Substitutions in a nanobody against HxsD

An arginine stands on a helix of the His-Xaa-Ser system protein HxsD from Burkholderiales, offering a positive charge beside small nonpolar side chains and a neighboring loop. This surface is the target for a 122-residue nanobody. All structures and binding effects described here come from computer prediction, not from experiments.

Target sequence: MTTTVRPLLSGNIRKGSMPEIRFDSTLYSADTIKRALYRMSDRLSADIQTGDGCFICTLHFLPGKSPESIAYDVANFRKEVLDQDLREKIRTETESVRNLILAHAFSKTGLIADEQVSAH

Starting nanobody: QVQLQESGGGLVQPGGSLTLSCAASGYTYDIESNGWFRQAPGKENEGVAAISTGGGRPTYADSVKGRFTISRDNAKDTVYLRMNSLKPEDTAIYYCASAPYLTFDSRLFLYWGQGTQVTVSS

Computed backbone of the complex, before any changes:
Amino acid sequence: MTTTVRPLLSGNIRKGSMPEIRFDSTLYSADTIKRALYRMSDRLSADIQTGDGCFICTLHFLPGKSPESIAYDVANFRKEVLDQDLREKIRTETESVRNLILAHAFSKTGLIADEQVSAH
Amino acid sequence: QVQLQESGGGLVQPGGSLTLSCAASGYTYDIESNGWFRQAPGKENEGVAAISTGGGRPTYADSVKGRFTISRDNAKDTVYLRMNSLKPEDTAIYYCASAPYLTFDSRLFLYWGQGTQVTVSS
Repeated sequence: MTTTVRPLLSGNIRKGSMPEIRFDSTLYSADTIKRALYRMSDRLSADIQTGDGCFICTLHFLPGKSPESIAYDVANFRKEVLDQDLREKIRTETESVRNLILAHAFSKTGLIADEQVSAH
Repeated sequence: QVQLQESGGGLVQPGGSLTLSCAASGYTYDIESNGWFRQAPGKENEGVAAISTGGGRPTYADSVKGRFTISRDNAKDTVYLRMNSLKPEDTAIYYCASAPYLTFDSRLFLYWGQGTQVTVSS
């Protein structure tokens, strides 16, 4: 019942279309996607547009790539977006804790101006 | 490692209707688009319809607009092609296809079924 053989095909439904993937703009930032694209720049590039609550990535590959190779690169791009999103969330959480520690330390001294005490 | 199986083909008279099904199995969670293609005897393959799993508007070939409807049941991982007002020119082997990205280009679909025969004749 299983087939791995791709039929010979020459037609398409819409000429000139490029592969497209979408990311929810409430879950991911544009910077996250751009960082992922930078990391993938030896394999693909993308145009990013917004629409329907998503970042819409139209992907560009070198001519002649097989659908298997394209699918591999798309899977890696999705993984890279997830990795960059996680890195950003960790970065943000660490920064928030550091800022809270600094604010607490300054409130105990009573002054931001305490940093201006002339001491060498 | 997605397997696609078409069903629902057969013999029908002109003006009749038929619904094709394409059941997906295996590692189906990354499927983003599905399409139907057809090949008539002695002719090149032709795109018929495509749909996104994300619920975007389907795309149809001009030759089938208004007569065919593509739909997807995400719970069953099954894609349908409802074919109405069938003509002898619709006689072909119909193939379903899928990809892990949105595409409408037959050359970019990754997984293919074995096909189901649709014959429209008096």

Numbering is sequential along each chain, with no antibody scheme. Residues belong to the nanobody unless marked as the target's. Initially, E32 in CDR1 forms a salt bridge with that arginine, target R78, while CDR3 lies against both helix and loop. Each candidate is compared with the baseline, the best design so far.

The first candidate carries G54S, at a CDR2 glycine with no consistent target contact. It ranks about the same, and the baseline stays. The serine only grazes target R22, probably too lightly to matter, while T59 loses its hydrogen bond to target R14 and S106 leaves target L9.

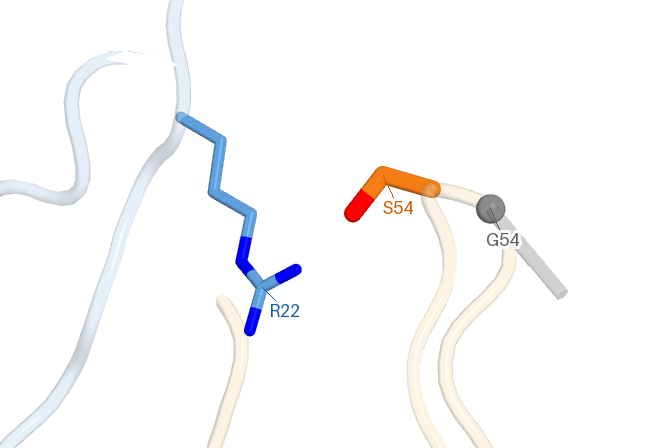
G54S near target R22, with the old side chain in gray, the new in orange and target residues in blue. Throughout, dashed lines are the polar contacts of just the one model drawn; some don't hold up in repeat predictions, and the text doesn't count them.

P100W replaces a CDR3 proline that rests on target A71 and hydrogen-bonds through its backbone to target R78. Predicted binding is greatly impaired, and the model cannot place the nanobody confidently. Proline may hold the backbone in shape for that bond, and tryptophan may be too large to sit against the helix.

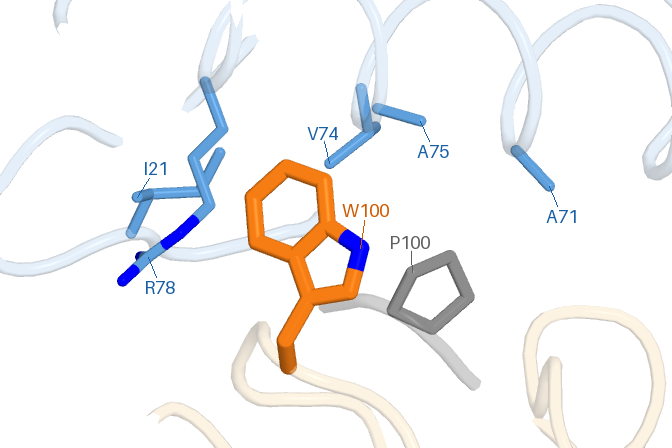
P100W with target A71, V74 and R78.

D105Q, L108M and F109V change CDR3 together. D105 contacts target N12, L108 lies on target P19, and F109 brushes target R6 and P67. The candidate ranks far worse, with no reliable binding geometry. Lost packing is plausible, but no single substitution can be blamed.

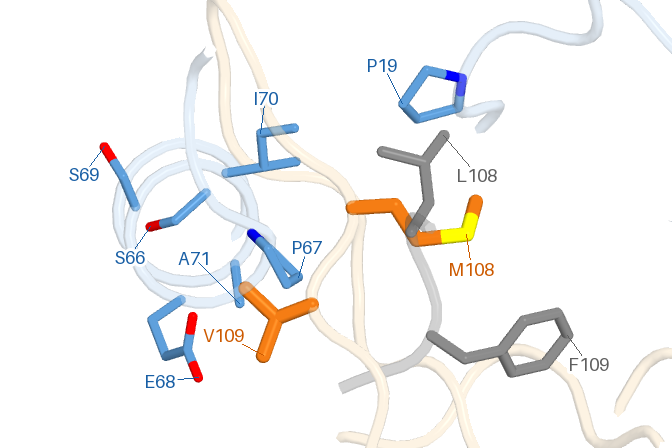
L108M and F109V overlaid on the baseline pose, with target P19, P67 and I70.

Y101I alters the CDR3 tyrosine nestled among target P19, I70, A71 and V74, where loop meets helix. It comes out far behind in the prediction, and its placement is uncertain. Isoleucine is hydrophobic, but its short, branched shape probably cannot span this patch as a flat ring does.

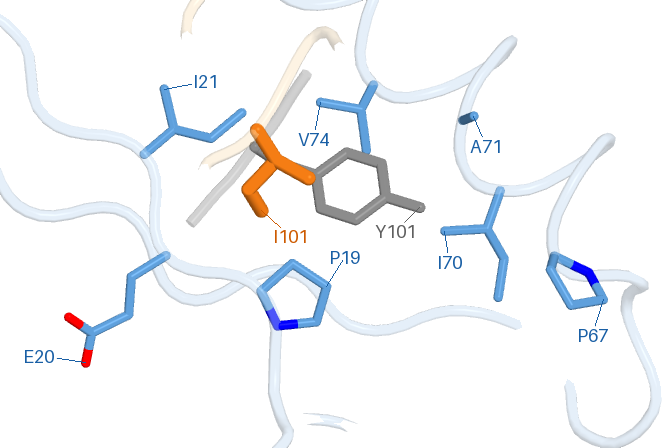
Y101I with target P19, I70, A71 and V74.

Y101W puts a larger aromatic ring into the same nonpolar patch. The candidate ranks much worse and yields no dependable complex. Together with the isoleucine result, this suggests a snug fit, which neither hydrophobicity nor aromaticity alone can supply.

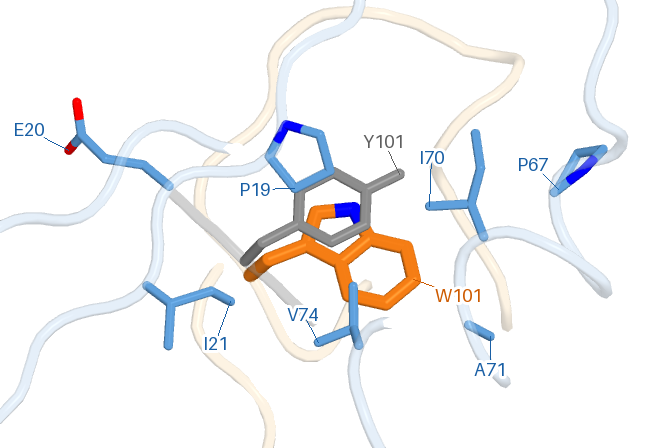
Y101W with target P19, I70, A71 and V74.

Next come F104P, D105P and F109Y. F104 lies against target R14 and shares a backbone hydrogen bond with target I13; D105 touches target N12, and F109 skims target R6 and P67. The combination is predicted to impair binding severely, leaving no trustworthy pose. Consecutive prolines remove backbone hydrogen-bond donors and could distort CDR3, though their effect is not isolated.

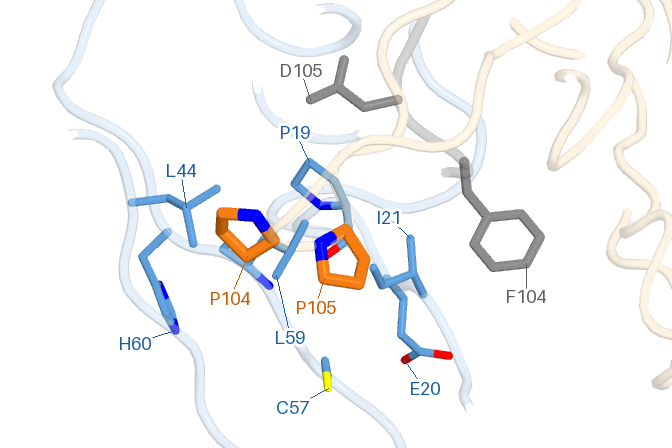
F104P and D105P overlaid on the baseline pose, with target P19, E20 and I21.

D105N turns the aspartate beside target N12 into a neutral amide. This is predicted to improve binding and becomes the baseline. N105 keeps target N12 and adds target S17, and Y29 in CDR1 settles on target A71 and A75, although T59's bond to target R14 and S106's contact with target L9 disappear. Asparagine may suit the loop because it keeps aspartate's size without the cost of partly burying a charge.

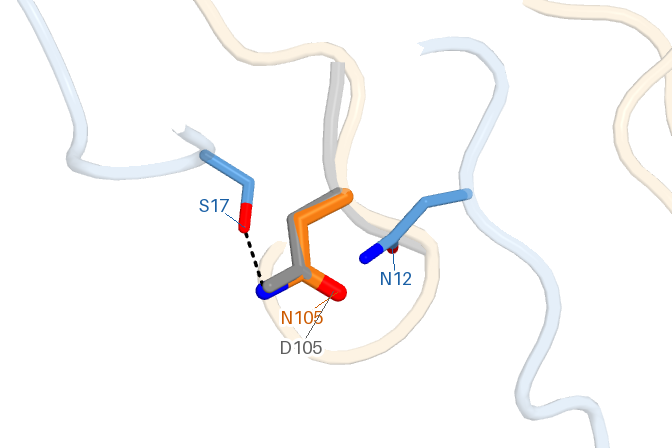
D105N with target N12 and S17.

Y29G, A50P and N105Y involve all three CDRs. Y29 covers target A71 and A75, A50 lightly touches target I13, and N105 meets target N12 and S17. The candidate falls far behind in the prediction, with no convincing placement. Removing a ring, constraining the backbone and crowding the loop could each contribute.

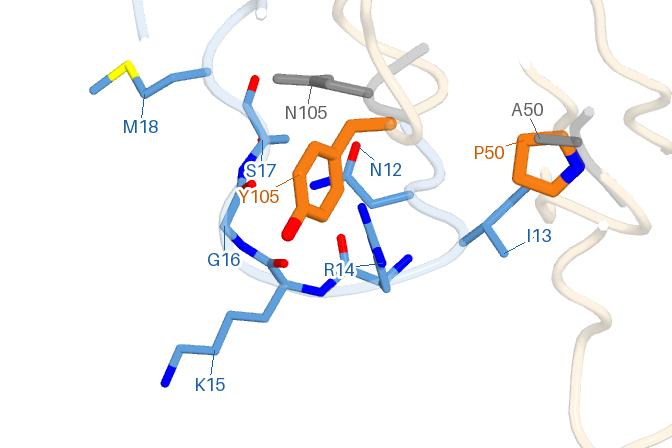
N105Y and A50P overlaid on the baseline pose, with target N12, I13 and S17.

T103V swaps a hydroxyl for a methyl at a CDR3 position that grazes target S17. The ranking hardly moves, so the baseline keeps threonine. Valine, similar in shape, makes the same faint contact. Elsewhere, framework F37 and N45 reach target I13 and P7, respectively, and the F104 backbone bonds to target S17, without evident benefit.

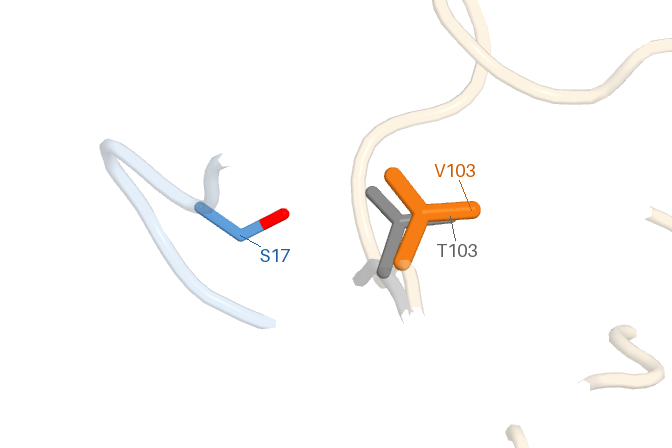
T103V with target S17.

S52L enlarges a CDR2 serine that has no stable contact with the target. It ranks worse and is dropped. Leucine finds no partner either, so the effect is probably indirect: Y29 loses target A71 and A75, while N105 gains a hydrogen bond to the backbone of target S17.

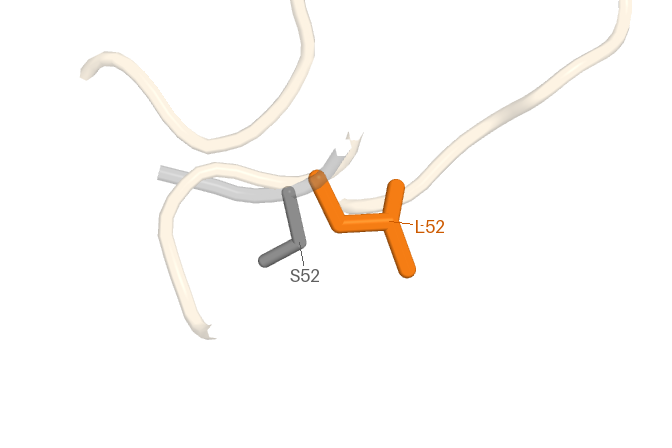
S52L, with no target residue close enough to draw.

Another candidate combines Y29E, Y101P and F104L. Y29 lies on target A71 and A75, Y101 fills its nonpolar patch, and F104 meets target I13 and R14. Predicted binding suffers greatly, and no pose is credible. Losing Y101 could suffice, given its earlier variants, but three aromatic rings vanish at once.

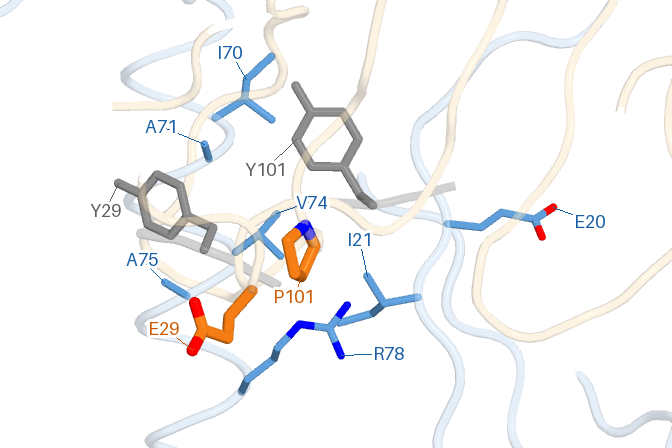
Y101P and Y29E overlaid on the baseline pose, with target I70, A71, V74 and A75.

L102W, T103V and L108Y arrive together in CDR3. L102 contacts target E20, including a hydrogen bond between backbones; T103 brushes target S17; L108 rests on target M18 and P19. The candidate comes out ahead in the prediction, and all three are carried forward.

The pose shifts. W102 keeps its hold on target E20 and reaches target K15 and G16. V103 and Y108 both cover target M18 and P19, with Y108 extending to target I70. F104 now lies against target G16, bonding backbone to backbone, and N105 bonds to the backbone of target S17. Y29 leaves the helix, and framework W112 loses target R6. Broader coverage of the loop probably explains the gain. T103V alone was neutral, but the credit cannot be assigned to one substitution.

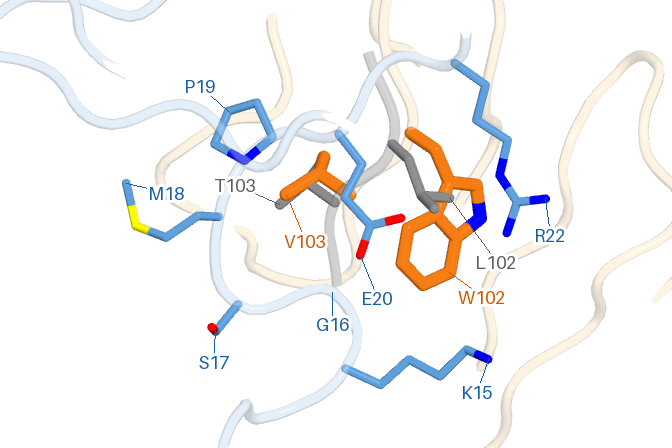
L102W and T103V with target K15, G16, M18, P19 and E20.

F109Y adds a hydroxyl to a ring that now only skims target P67. The candidate ranks better and becomes the baseline. Y109 touches that proline just as lightly, while Y29 regains target A71 and W102 loses target K15. These contacts do not clearly explain the gain, but it suggests that F109Y was not what harmed the double-proline candidate.

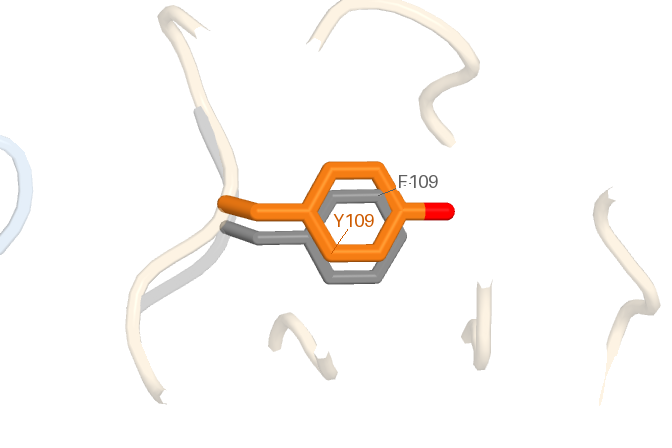
F109Y, with no target residue close enough to draw.

Y101R brings a positive charge to the position surrounded by target P19, I70, A71 and V74. It is predicted to impair binding sharply, and the model settles on no reliable arrangement. A flexible, charged chain probably matches this nonpolar patch poorly, again pointing to tyrosine's particular fit.

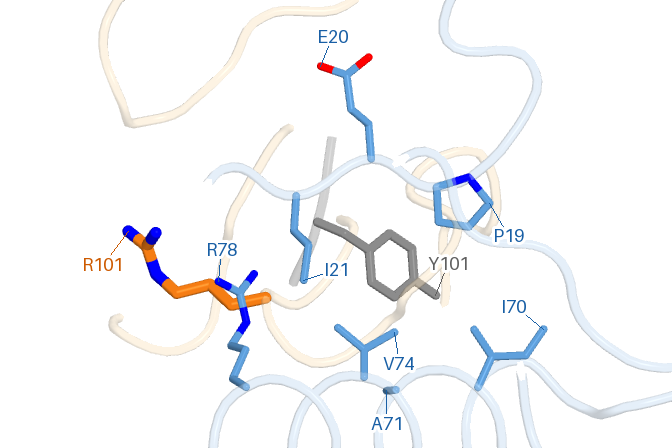
Y101R with target P19, I70, A71 and V74.

G56E adds an acid at a CDR2 position without a lasting target contact. Predicted binding is essentially unchanged, and glycine stays. E56 remains unengaged. W102 recovers target K15, and R57 moves against target R22, where repulsion between like charges may offset the added packing.

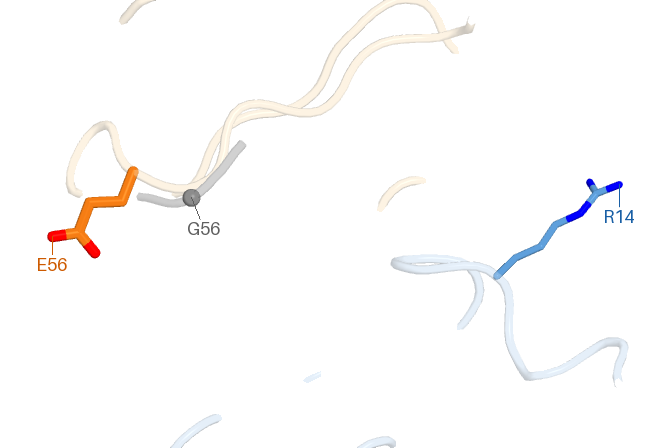
G56E with target R14.

R107K shortens a CDR3 arginine that hydrogen-bonds to the backbone of target K65. The candidate comes out level in the prediction and is not adopted. Lysine loses that bond and merely grazes target P67, suggesting that the bond contributes little.

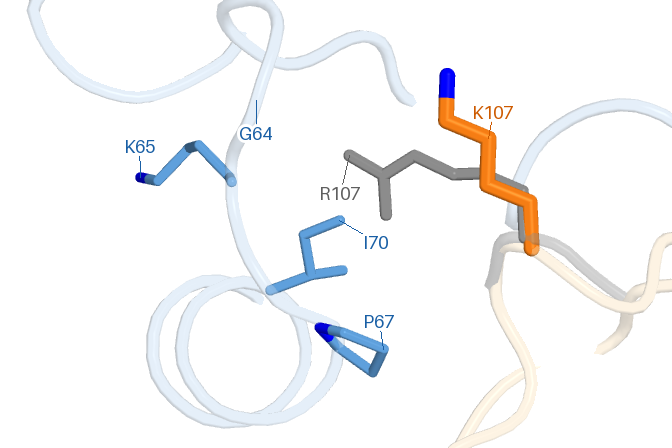
R107K with target K65 and P67.

L110P replaces a leucine lying across target P67, E68 and A71. It ranks much like the baseline, which is retained. Proline keeps target P67 and E68 but loses A71, so a smaller nonpolar residue seems adequate at this end of the helix.

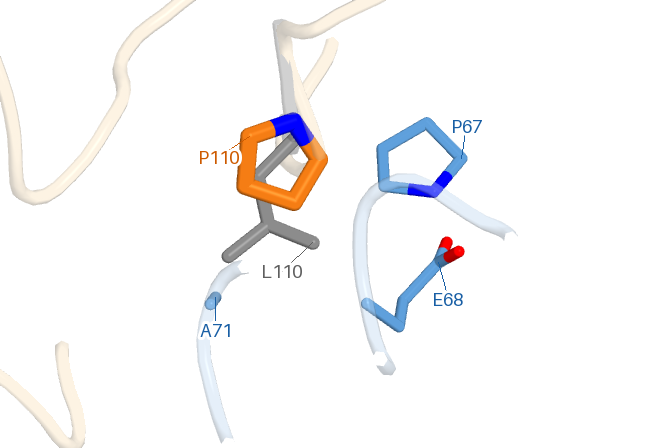
L110P with target P67, E68 and A71.

E32D shortens the acid paired with target R78. Predicted binding holds steady, and glutamate stays. Aspartate preserves the salt bridge, probably because the long arginine can accommodate either reach.

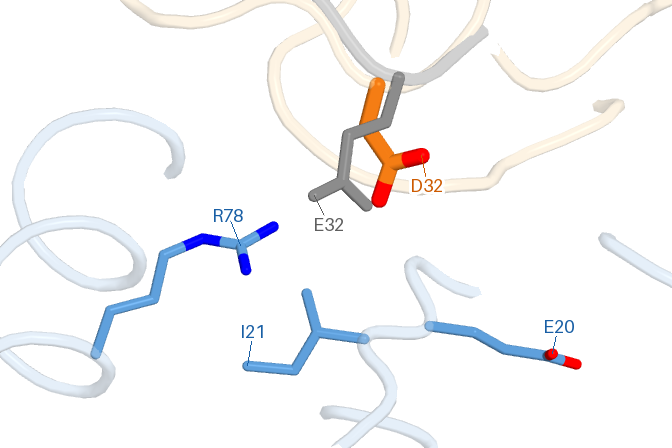
E32D with target R78.

The best design carries L102W, T103V, D105N, L108Y and F109Y, all in CDR3. It ranks far better than the starting nanobody, and its interface is predicted with confidence.

Final nanobody: QVQLQESGGGLVQPGGSLTLSCAASGYTYDIESNGWFRQAPGKENEGVAAISTGGGRPTYADSVKGRFTISRDNAKDTVYLRMNSLKPEDTAIYYCASAPYWVFNSRYYLYWGQGTQVTVSS

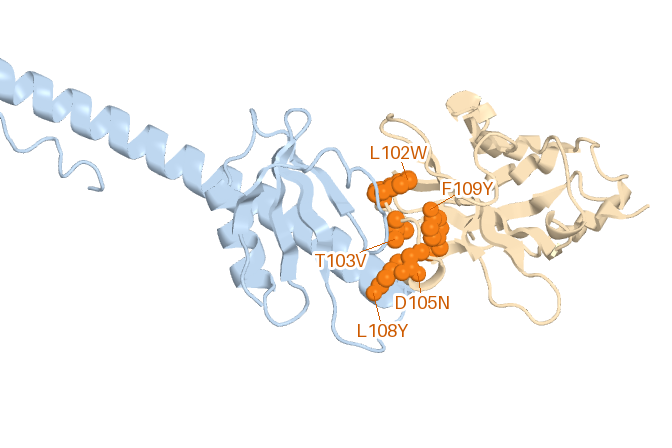
The final complex, with the target in pale blue, the nanobody in pale orange and substituted side chains as orange spheres.

Against this target, the predictions favor a CDR3 that bridges loop and helix. Y101 should stay tyrosine, fitted among target P19, I70, A71 and V74, with compact P100 beside it, its backbone bonded to target R78. Along the loop, they favor the combination of aromatic W102 over target G16 and E20 with V103 and Y108 over target M18 and P19. The backbones of W102 and F104 pair with the target's, and small, neutral N105 meets target S17. Tyrosine is preferred at 109, for unclear reasons.

There is more freedom at the edges: either acid at 32 pairs with target R78, position 107 accepts arginine or lysine, and 110 accepts leucine or proline. The tested CDR2 substitutions offer no predicted gain. The predictions argue against replacing Y101, putting a bulky ring at 100 or leucine at 52 and, less certainly, introducing prolines where CDR3 follows the target's loop.